The site on this target is a greasy surface fenced in by charge. Side chains such as F17, Y28, M31, L32, I59, M60 and V88 invite hydrophobic and aromatic contact, but acidic E24, E55, E56 and E92 sit among them, as do basic K16, K63 and K85. A binder has to cover the greasy parts while giving each nearby charge a suitable partner, or at least not repelling it. The target is a YebG family protein from bacteria, and the sequence shown may be only one domain of it.

Target sequence: MAVITRYVVEHKGVEKFVTADKKEADQYDKMLDVADNLSEYIEGKGIKIEQSVLEELSIMLSKNKDSLSKLLKGITADVLLTEEKADVVDIEAKKAKKA

The binder is a nanobody, which meets the target through three loops, CDR1, CDR2 and CDR3. Its residues are numbered sequentially along the chain shown, not by an antibody scheme.

Starting design: DVQLVESGGGLVQAGGSLRVSCAASGRTFSLNTMGWFRQAPGKEREFVAAISPLGVVTYYADSVKGRFTISRDSAKNTVYLQMNSLKPEDTAVYYCAAEGPGFFGLSPREEAYDYWGQGTQVTVSS

Modelled complex:
């Protein structure tokens, strides 16, 4: 008999994510907590958004919370989106070095 | 172990339709962007379509807009590509791809996807 460890991330009582990697599970759990709070805050400010769109928006914002923080401090979207493209290219260059 | 397995490829006549599927195992992807790419013989792999985690947003390569539809069923951990009005130039190996820990979002760039399937062959005869 073998012991198998799996980490389950639940959201609103529903199993959303299962992984053997504890760090990954913690990362997604925190991401969902932030997304939930973003949704609650937006609704609390009185903007009416269809629920599925609000949830999708909140997840996107949570996943990009570091860039969102920089936007709120005055860094422009153009600069941030350009930096994000450069990060992707750097990953490709590293893969090409290994080949 | 994480696997993406494509299925539903085959031979179809020009003007026909085909639906390919991608089943994921070892990890759920309901919170991740999913995408389809394709590679024709002798060509580089190119972007086809992507779908956001909850399915609210979709993005298509210009060459397939209006003909292809990406969708997903999170309960089955599966993503689909419905291909209509197929042309011989759609002949390729079709790959399913999934966003990884980098959270790059809805992207047409291969570098944004960390998980890849082995592909399914779609052949469109004239």
């Amino acid at each position: 008999m073998a012991v198998i460890t799996r980490y389950v991330v639940e959201h609103k009582g529903v199993e959303k994510f299962v992984t053997a990697d504890k760090k990954e599970a913690d990362q997604y759990d925190k991401m969902l907590d932030v997304a939930d709070n973003l949704s609650e805050y937006i609704e609390g400010k009185g903007i009416k958004i269809e629920q599925s769109v609000l949830e999708e928006l909140s997840i996107m914002l949570s996943k990009n919370k570091d860039s969102l923080s920089k936007l709120l401090k005055g860094i422009t979207a153009d600069v941030l989106l350009t930096e994000e493209k450069a990060d992707v290219v750097d990953i490709e260059a590293k893969k090409a070095k290994k080949a | 172990d994480v696997q993406l397995v494509e299925s539903g490829g085959g031979l179809v006549q020009a003007g026909g339709s085909l639906r390919v599927s991608c089943a994921a195992s070892g990890r759920t992807f309901s919170l991740n962007t999913m995408g389809w790419f394709r590679q024709a013989p002798g060509k580089e792999r190119e972007f086809v379509a992507a779908i956001s985690p909850l399915g609210v947003v979709t993005y298509y390569a210009d060459s397939v807009k209006g003909r292809f539809t990406i969708s997903r069923d999170s309960a089955k951990n599966t993503v689909y590509l419905q291909m209509n009005s197929l042309k011989p130039e759609d002949t390729a190996v079709y790959y399913c791809a999934a966003e990884g820990p980098g959270f790059f979002g809805l992207s047409p760039r291969e570098e944004a996807y960390d998980y890849w399937g082995q592909g399914t062959q779609v052949t469109v005869s004239s």

Everything said here about structure or binding comes from computed predictions, not from measurements. "The template" means the best-predicted design so far, and each trial is compared with it.

Trial 1 combines N32D and T33P in CDR1 with F103Y in CDR3. The triple variant, modelled in complex with the target, is seemingly a much stronger binder, and it becomes the template. N32 hydrogen-bonds to target Y28; D32 keeps that bond and adds a salt bridge with target K63. P33 makes only slight contact with K63. F103 lies against target Q27, Y28 and K63, whereas Y103 is held by a backbone hydrogen bond to K63. Binder E99 loses its own salt bridge with K63. A negative charge at 32 plausibly suits the lysine, but the three substitutions are not separated.

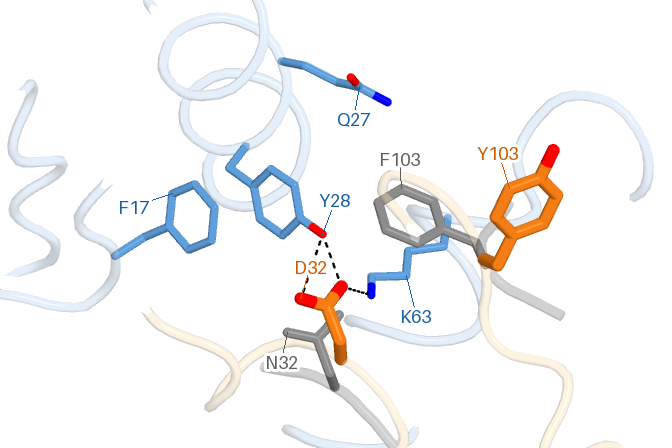
Close-up of N32D and F103Y, with the old side chains gray, the new ones orange and target residues F17, Q27, Y28 and K63 blue. Each close-up shows one of several predicted models, with close polar atoms joined by dashes; the text follows the consensus of the predictions, so the two can differ.

Trial 2 examines G55P in CDR2 together with Y115T in CDR3. Binding to the target is predicted to be greatly diminished by the pair, and the template stays. In the template, G55 makes a backbone hydrogen bond to target E56, while Y115 only grazes target E24. The variant's placement on the target is too uncertain for its new contacts to be read. Proline's rigidity may be a poor match for a position that bonds through its backbone, though Y115T came along with it.

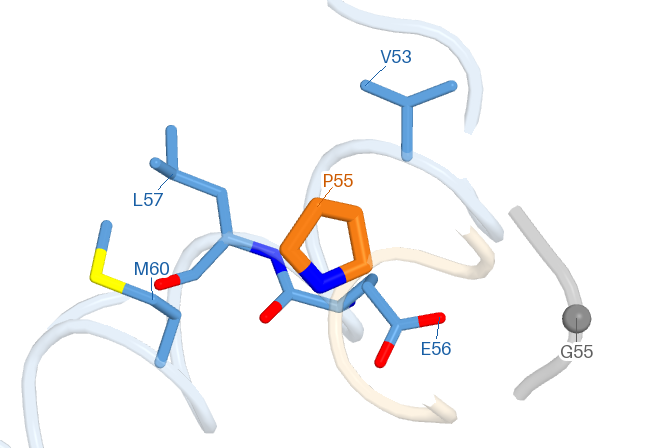
Close-up of G55P, laid onto the earlier design's pose, with target residues V53, E56, L57 and M60.

Trial 3 makes L31N in CDR1 and Y103T in CDR3. On the target, this is a probable severe impairment, so the template is kept. L31 reaches across target F17, Y28, M31 and L32; N31 keeps contact only with Y28, though it gains a hydrogen bond to the backbone of K16. Both residues keep their backbone hydrogen bonds to K63. The likely cost is a polar side chain in a greasy pocket, with Y103T as a possible contributor.

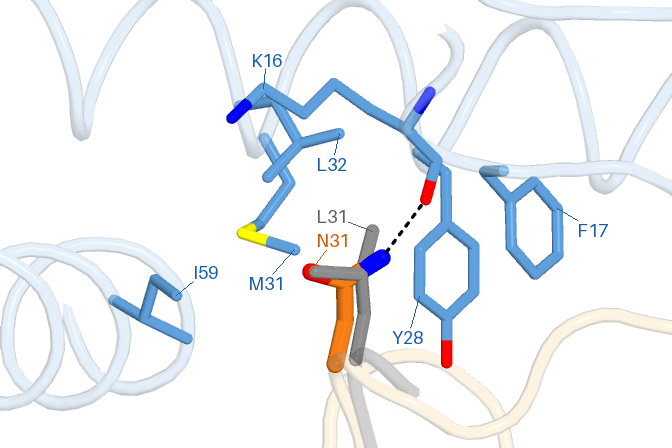
Close-up of L31N, with target residues K16, F17, Y28, M31, L32 and I59.

Trial 4 pairs V56M in CDR2 with P101F in CDR3. The predicted binding call against the target is no change, and the template stands. M56 covers target S52, V53 and E56, slightly more than V56 does. P101 touches target E24 and Y28; F101 gives up E24 but spreads over Q27, Y28, M31 and K63, with a backbone hydrogen bond to Y28. Smaller losses elsewhere, including the backbone bond from G55 to E56, may offset this.

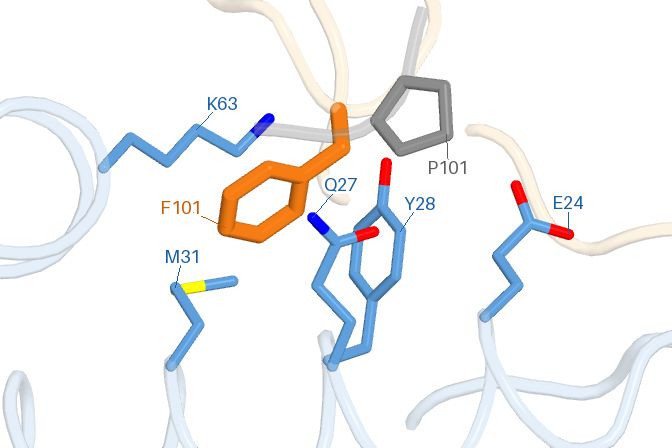
Close-up of P101F, with target residues E24, Q27, Y28, M31 and K63.

Trial 5 tests D32Q in CDR1 alone. The variant, modelled in complex with the target, is seemingly a much weaker binder, and D32 remains in the template. D32 hydrogen-bonds to target Y28 and forms a salt bridge with target K63. The model gives no reliable position for Q32. Glutamine is polar but uncharged, so losing the charge partner for K63 is the likely problem.

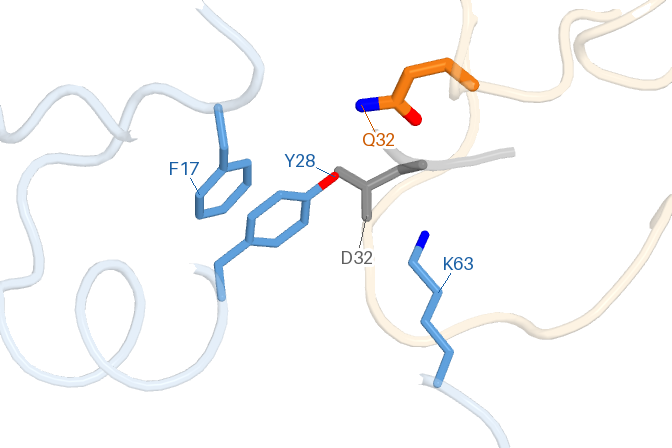
Close-up of D32Q, with target residues F17, Y28 and K63.

Trial 6 examines R27Y in CDR1 with G55Y and V56L in CDR2. Binding to the target is predicted to be greatly diminished by the trio, and the template is unchanged. R27 forms a salt bridge with target E24, hydrogen-bonds to Y28 and lies against F17. G55 and V56 both make backbone hydrogen bonds to target E56. The variant's pose is not trustworthy enough to show what replaces these. Tyrosine cannot supply the positive charge that faces E24, which may be part of the cost.

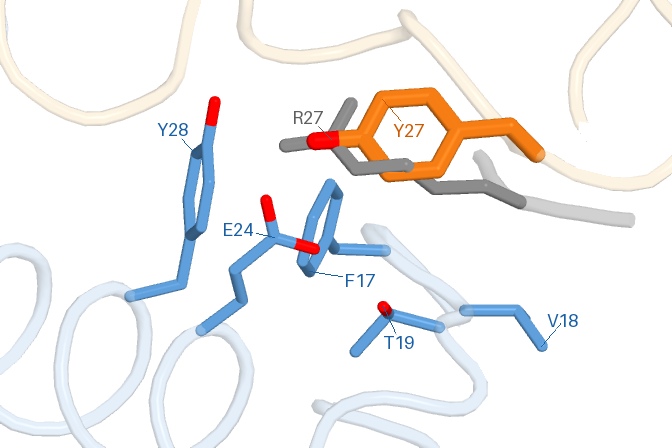
Close-up of R27Y, with target residues F17, V18, T19, E24 and Y28.

Trial 7 brings together T28G in CDR1 and R109Y and Y115L in CDR3. On the target, this is a probable severe impairment, and the template stays. T28 touches target F17 and hydrogen-bonds to V18 through both its side chain and its backbone. R109 lies against target V88 but close to K85, a like charge. Y115 has only marginal contact with E24. The modelled complex is again too uncertain to read. Glycine has no side chain to replace threonine's contacts, a plausible loss that the other substitutions prevent from being isolated.

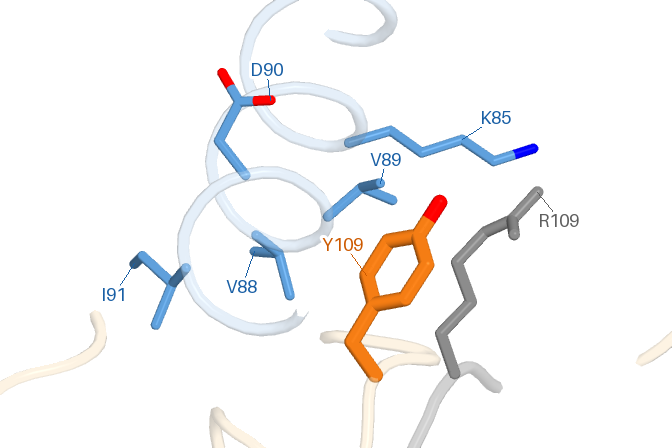
Close-up of R109Y, with target residues K85, V88, V89, D90 and I91.

Trial 8 makes two neighboring CDR1 substitutions, S30Q and L31F. The predicted binding call against the target is a plain loss, and the template is retained. S30 hydrogen-bonds to the backbone of target K16; Q30 rests against K16 without that bond. F31 still covers target F17, Y28 and L32, adds K16 and I59, gives up M31 and keeps its backbone bond to K63. These contacts look no poorer overall, so they do not explain the result.

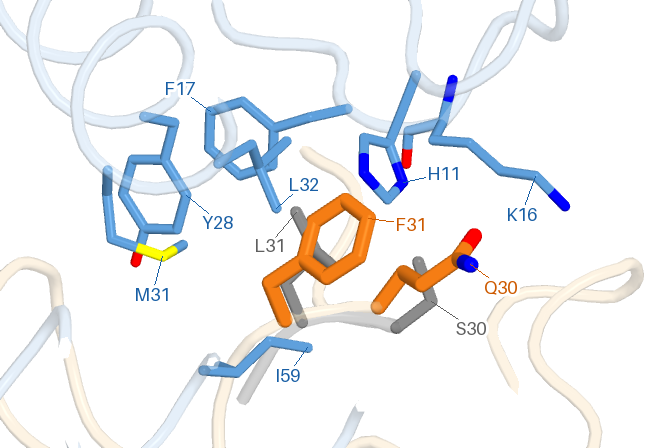
Close-up of L31F and S30Q, with target residues H11, K16, F17, Y28, M31, L32 and I59.

Trial 9 joins S30Y in CDR1 to Y115Q in CDR3. The variant, modelled in complex with the target, is seemingly a much weaker binder, so the template holds. S30 is a small residue bonded to the backbone of target K16, and Y115 sits at the edge of the interface near E24. No dependable new contacts can be assigned. Tyrosine's bulk at 30 is a possible cause, but Y115Q is not ruled out.

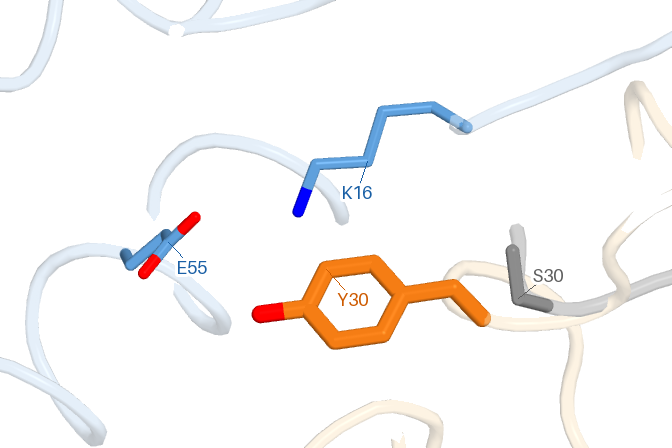
Close-up of S30Y, with target residues K16 and E55.

Trial 10 examines G26K in CDR1, V57F in CDR2 and F104Y in CDR3. Binding to the target is predicted to be essentially unaffected by the three, and they are not carried forward. K26 stays at the fringe, near target V18, T19 and A20. F57 gains fuller contact with target E56. Y104 keeps F104's contacts with E56, I59, M60 and K63, adding a hydrogen bond to E56 and a backbone one to N64. Why these additions bring no predicted benefit is not clear from the contacts.

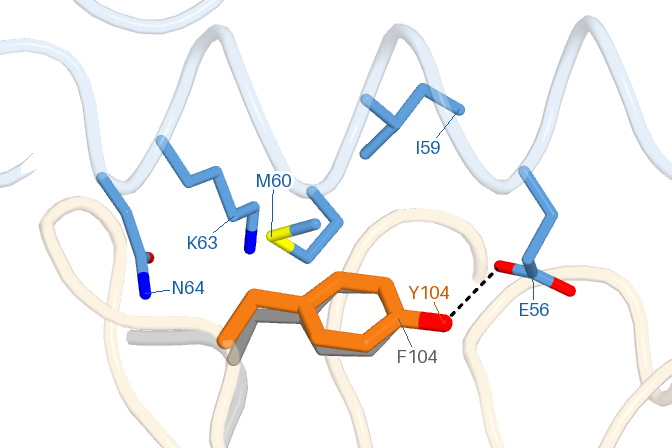
Close-up of F104Y, with target residues E56, I59, M60, K63 and N64.

Trial 11 tests G100L in CDR3 alone. On the target, this is a probable wash, and the template keeps its glycine. G100 lies lightly against target Y28; L100 has no lasting contact with the target. Nearby, P101 loses E24 and Y28 and R109 loses V88, while Y103 gains V88. The leucine seemingly finds no greasy surface to use.

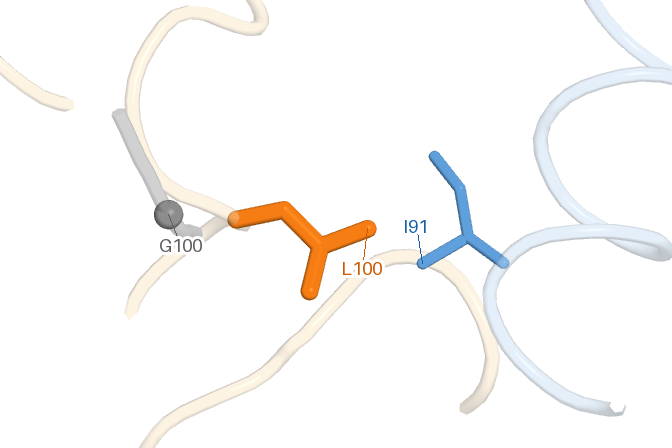
Close-up of G100L, with target residue I91.

Trial 12 combines G102D and R109T, both in CDR3. The predicted binding call against the target is no change, and the template remains. D102 gains a hydrogen bond to target Q27, where G102 had only light contacts. T109 removes the like charge near target K85 but also R109's contact with V88. Gains and losses may roughly cancel.

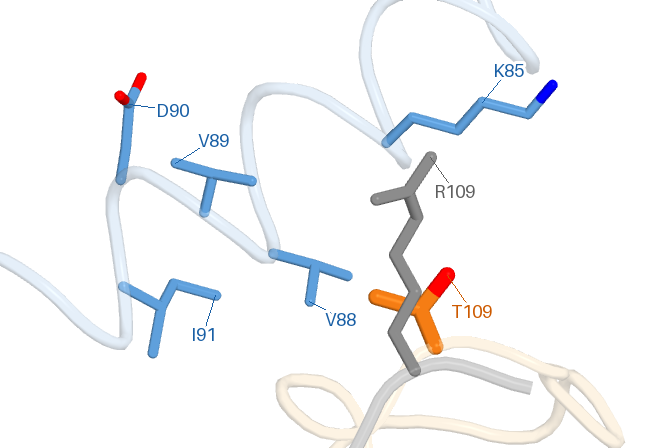
Close-up of R109T, with target residues K85, V88, V89, D90 and I91.

Trial 13 puts together D32N in CDR1, L54G in CDR2 and G102R in CDR3. The variant, modelled in complex with the target, is seemingly a much weaker binder, and the template is kept. D32 pairs with target K63, and L54 covers target E55, E56 and I59 while its backbone bonds to E56. The new arrangement cannot be read with confidence. Loss of D32's charge and of L54's greasy side chain are both plausible causes, and they cannot be told apart here.

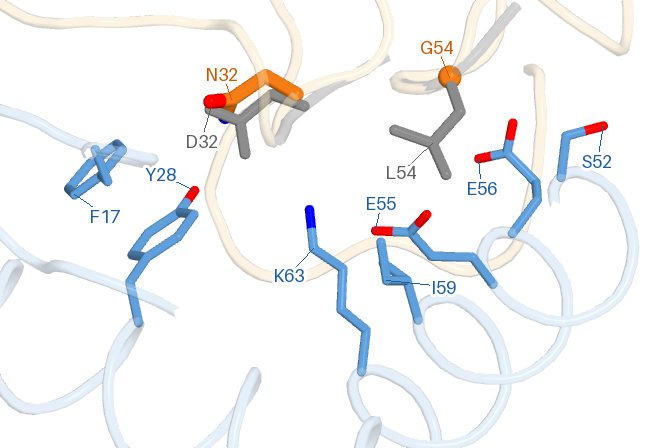
Close-up of L54G and D32N, laid onto the earlier design's pose, with target residues F17, Y28, S52, E55, E56, I59 and K63.

Trial 14 examines P101Y and R109L in CDR3. Binding to the target is predicted to be plainly enhanced by the pair, which becomes part of the template. Y101 spreads over target Q27, Y28, M31 and K63 and makes a backbone hydrogen bond to Y28. L109 lies against K85 without R109's like charge. Y103 also gains contacts with M60 and K63 and a backbone bond to N64. F101 had much the same contacts without a predicted gain, as did removing the charge with T109, so the benefit cannot be assigned to either substitution.

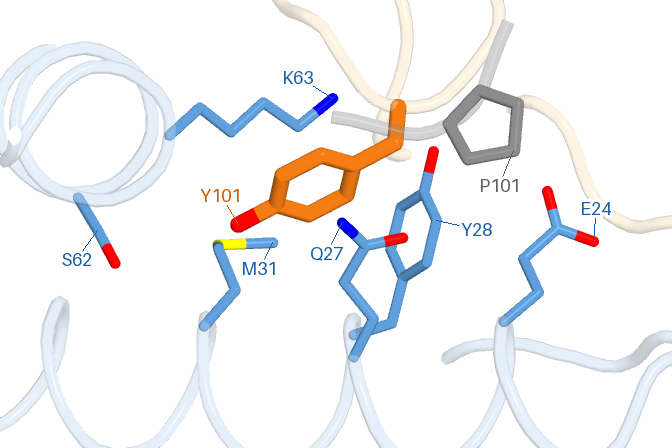
Close-up of P101Y, with target residues E24, Q27, Y28, M31, S62 and K63.

Trial 15 tests G105R in CDR3 alone. On the target, this is a probable wash, and the new template stays as it is. G105 has no lasting target contact, while R105 lies against target V88. F104 gains E56 and M60, but Y101 loses M31 and K63. This exchange may explain the level result.

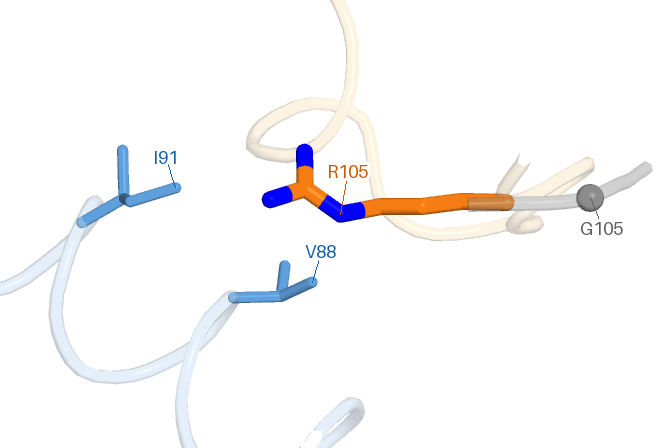
Close-up of G105R, with target residues V88 and I91.

Trial 16 tests L109P in CDR3 alone. The predicted binding call against the target is a plain gain, and P109 enters the template. L109 lies against target K85, and P109 only brushes it. Backbone hydrogen bonds appear instead from G55 to E56, G100 to Y28 and G102 to K63. Proline's rigidity may help to settle the loop, but that is an inference.

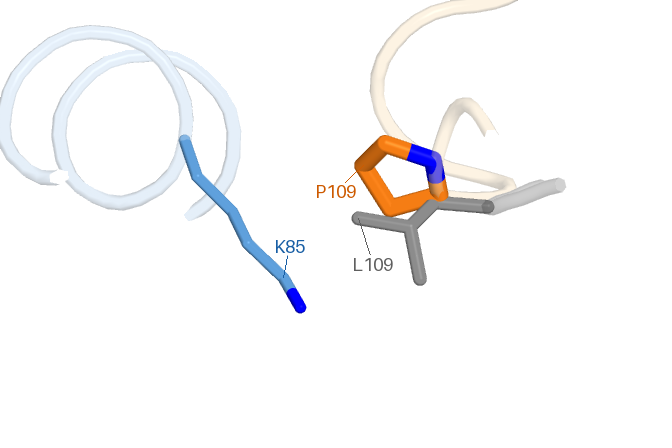
Close-up of L109P, with target residue K85.

Trial 17 makes S30D in CDR1, G55W in CDR2 and Y101R in CDR3. The variant, modelled in complex with the target, is seemingly a much weaker binder, and the template stands. Y101 covers target Q27, Y28, M31 and K63; R101 instead forms a salt bridge with E92 and sits near K95, a like charge. W55 loses the backbone bond to E56 and has little contact, and D30 has none that lasts. Trading a broad aromatic contact for a charge is a likely part of the loss, though the three changes are not separated.

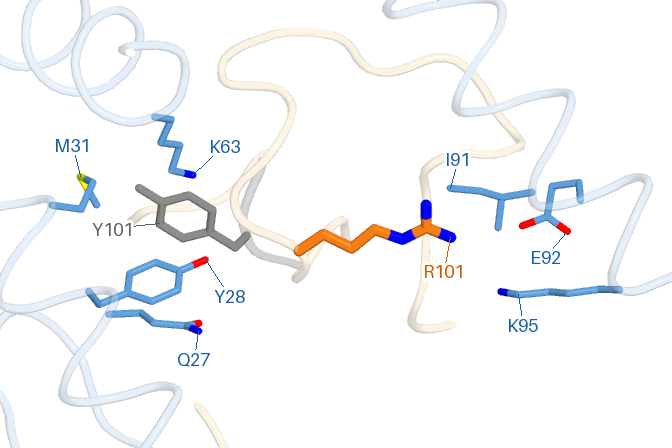
Close-up of Y101R, with target residues Q27, Y28, M31, K63, I91, E92 and K95.

The best-predicted design is therefore the one from trial 16. It differs from the start by N32D, T33P, F103Y, P101Y and R109P, and is predicted to bind far better than the start.

Final design: DVQLVESGGGLVQAGGSLRVSCAASGRTFSLDPMGWFRQAPGKEREFVAAISPLGVVTYYADSVKGRFTISRDSAKNTVYLQMNSLKPEDTAVYYCAAEGYGYFGLSPPEEAYDYWGQGTQVTVSS

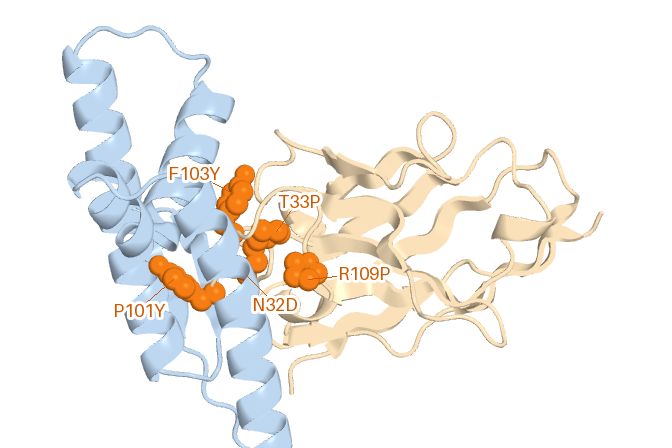
The whole final complex, with the target pale blue, the binder pale orange and the side chains that differ from the start shown as orange spheres.

The predictions favor a binder that matches this target's charges and fills its greasy surface. In CDR1, position 32 wants a negative side chain facing target K63: glutamine alone is predicted to be much worse, and asparagine fares badly in company. R27 offers the matching positive charge to target E24 and is best kept, though its replacement was tried only alongside others. Position 31 favors leucine against target F17, Y28 and L32; asparagine and phenylalanine both appear in losing combinations. T28 and a small S30 also look worth keeping, with the same doubt.

In CDR2, L54 supplies greasy contact with target I59, and G55 bonds to target E56 through its backbone. Proline, tyrosine and tryptophan at 55 all occur in losing combinations, so glycine is the cautious choice. Position 56 seems to tolerate methionine.

In CDR3, a broad aromatic side chain at 101 suits target Y28, M31 and the neighboring K63. Tyrosine is part of a predicted gain and phenylalanine of a level result, while arginine appears in a large loss. Y103 is in the best design, but its own contribution is not isolated. At 109, near target K85, proline is predicted to beat leucine directly. Positions 100 and 105 look permissive, since leucine and arginine there change little.

What to avoid, on these predictions, is removing the negative charge at 32, placing polar or charged groups where greasy or aromatic contact is needed, and crowding the glycine at 55.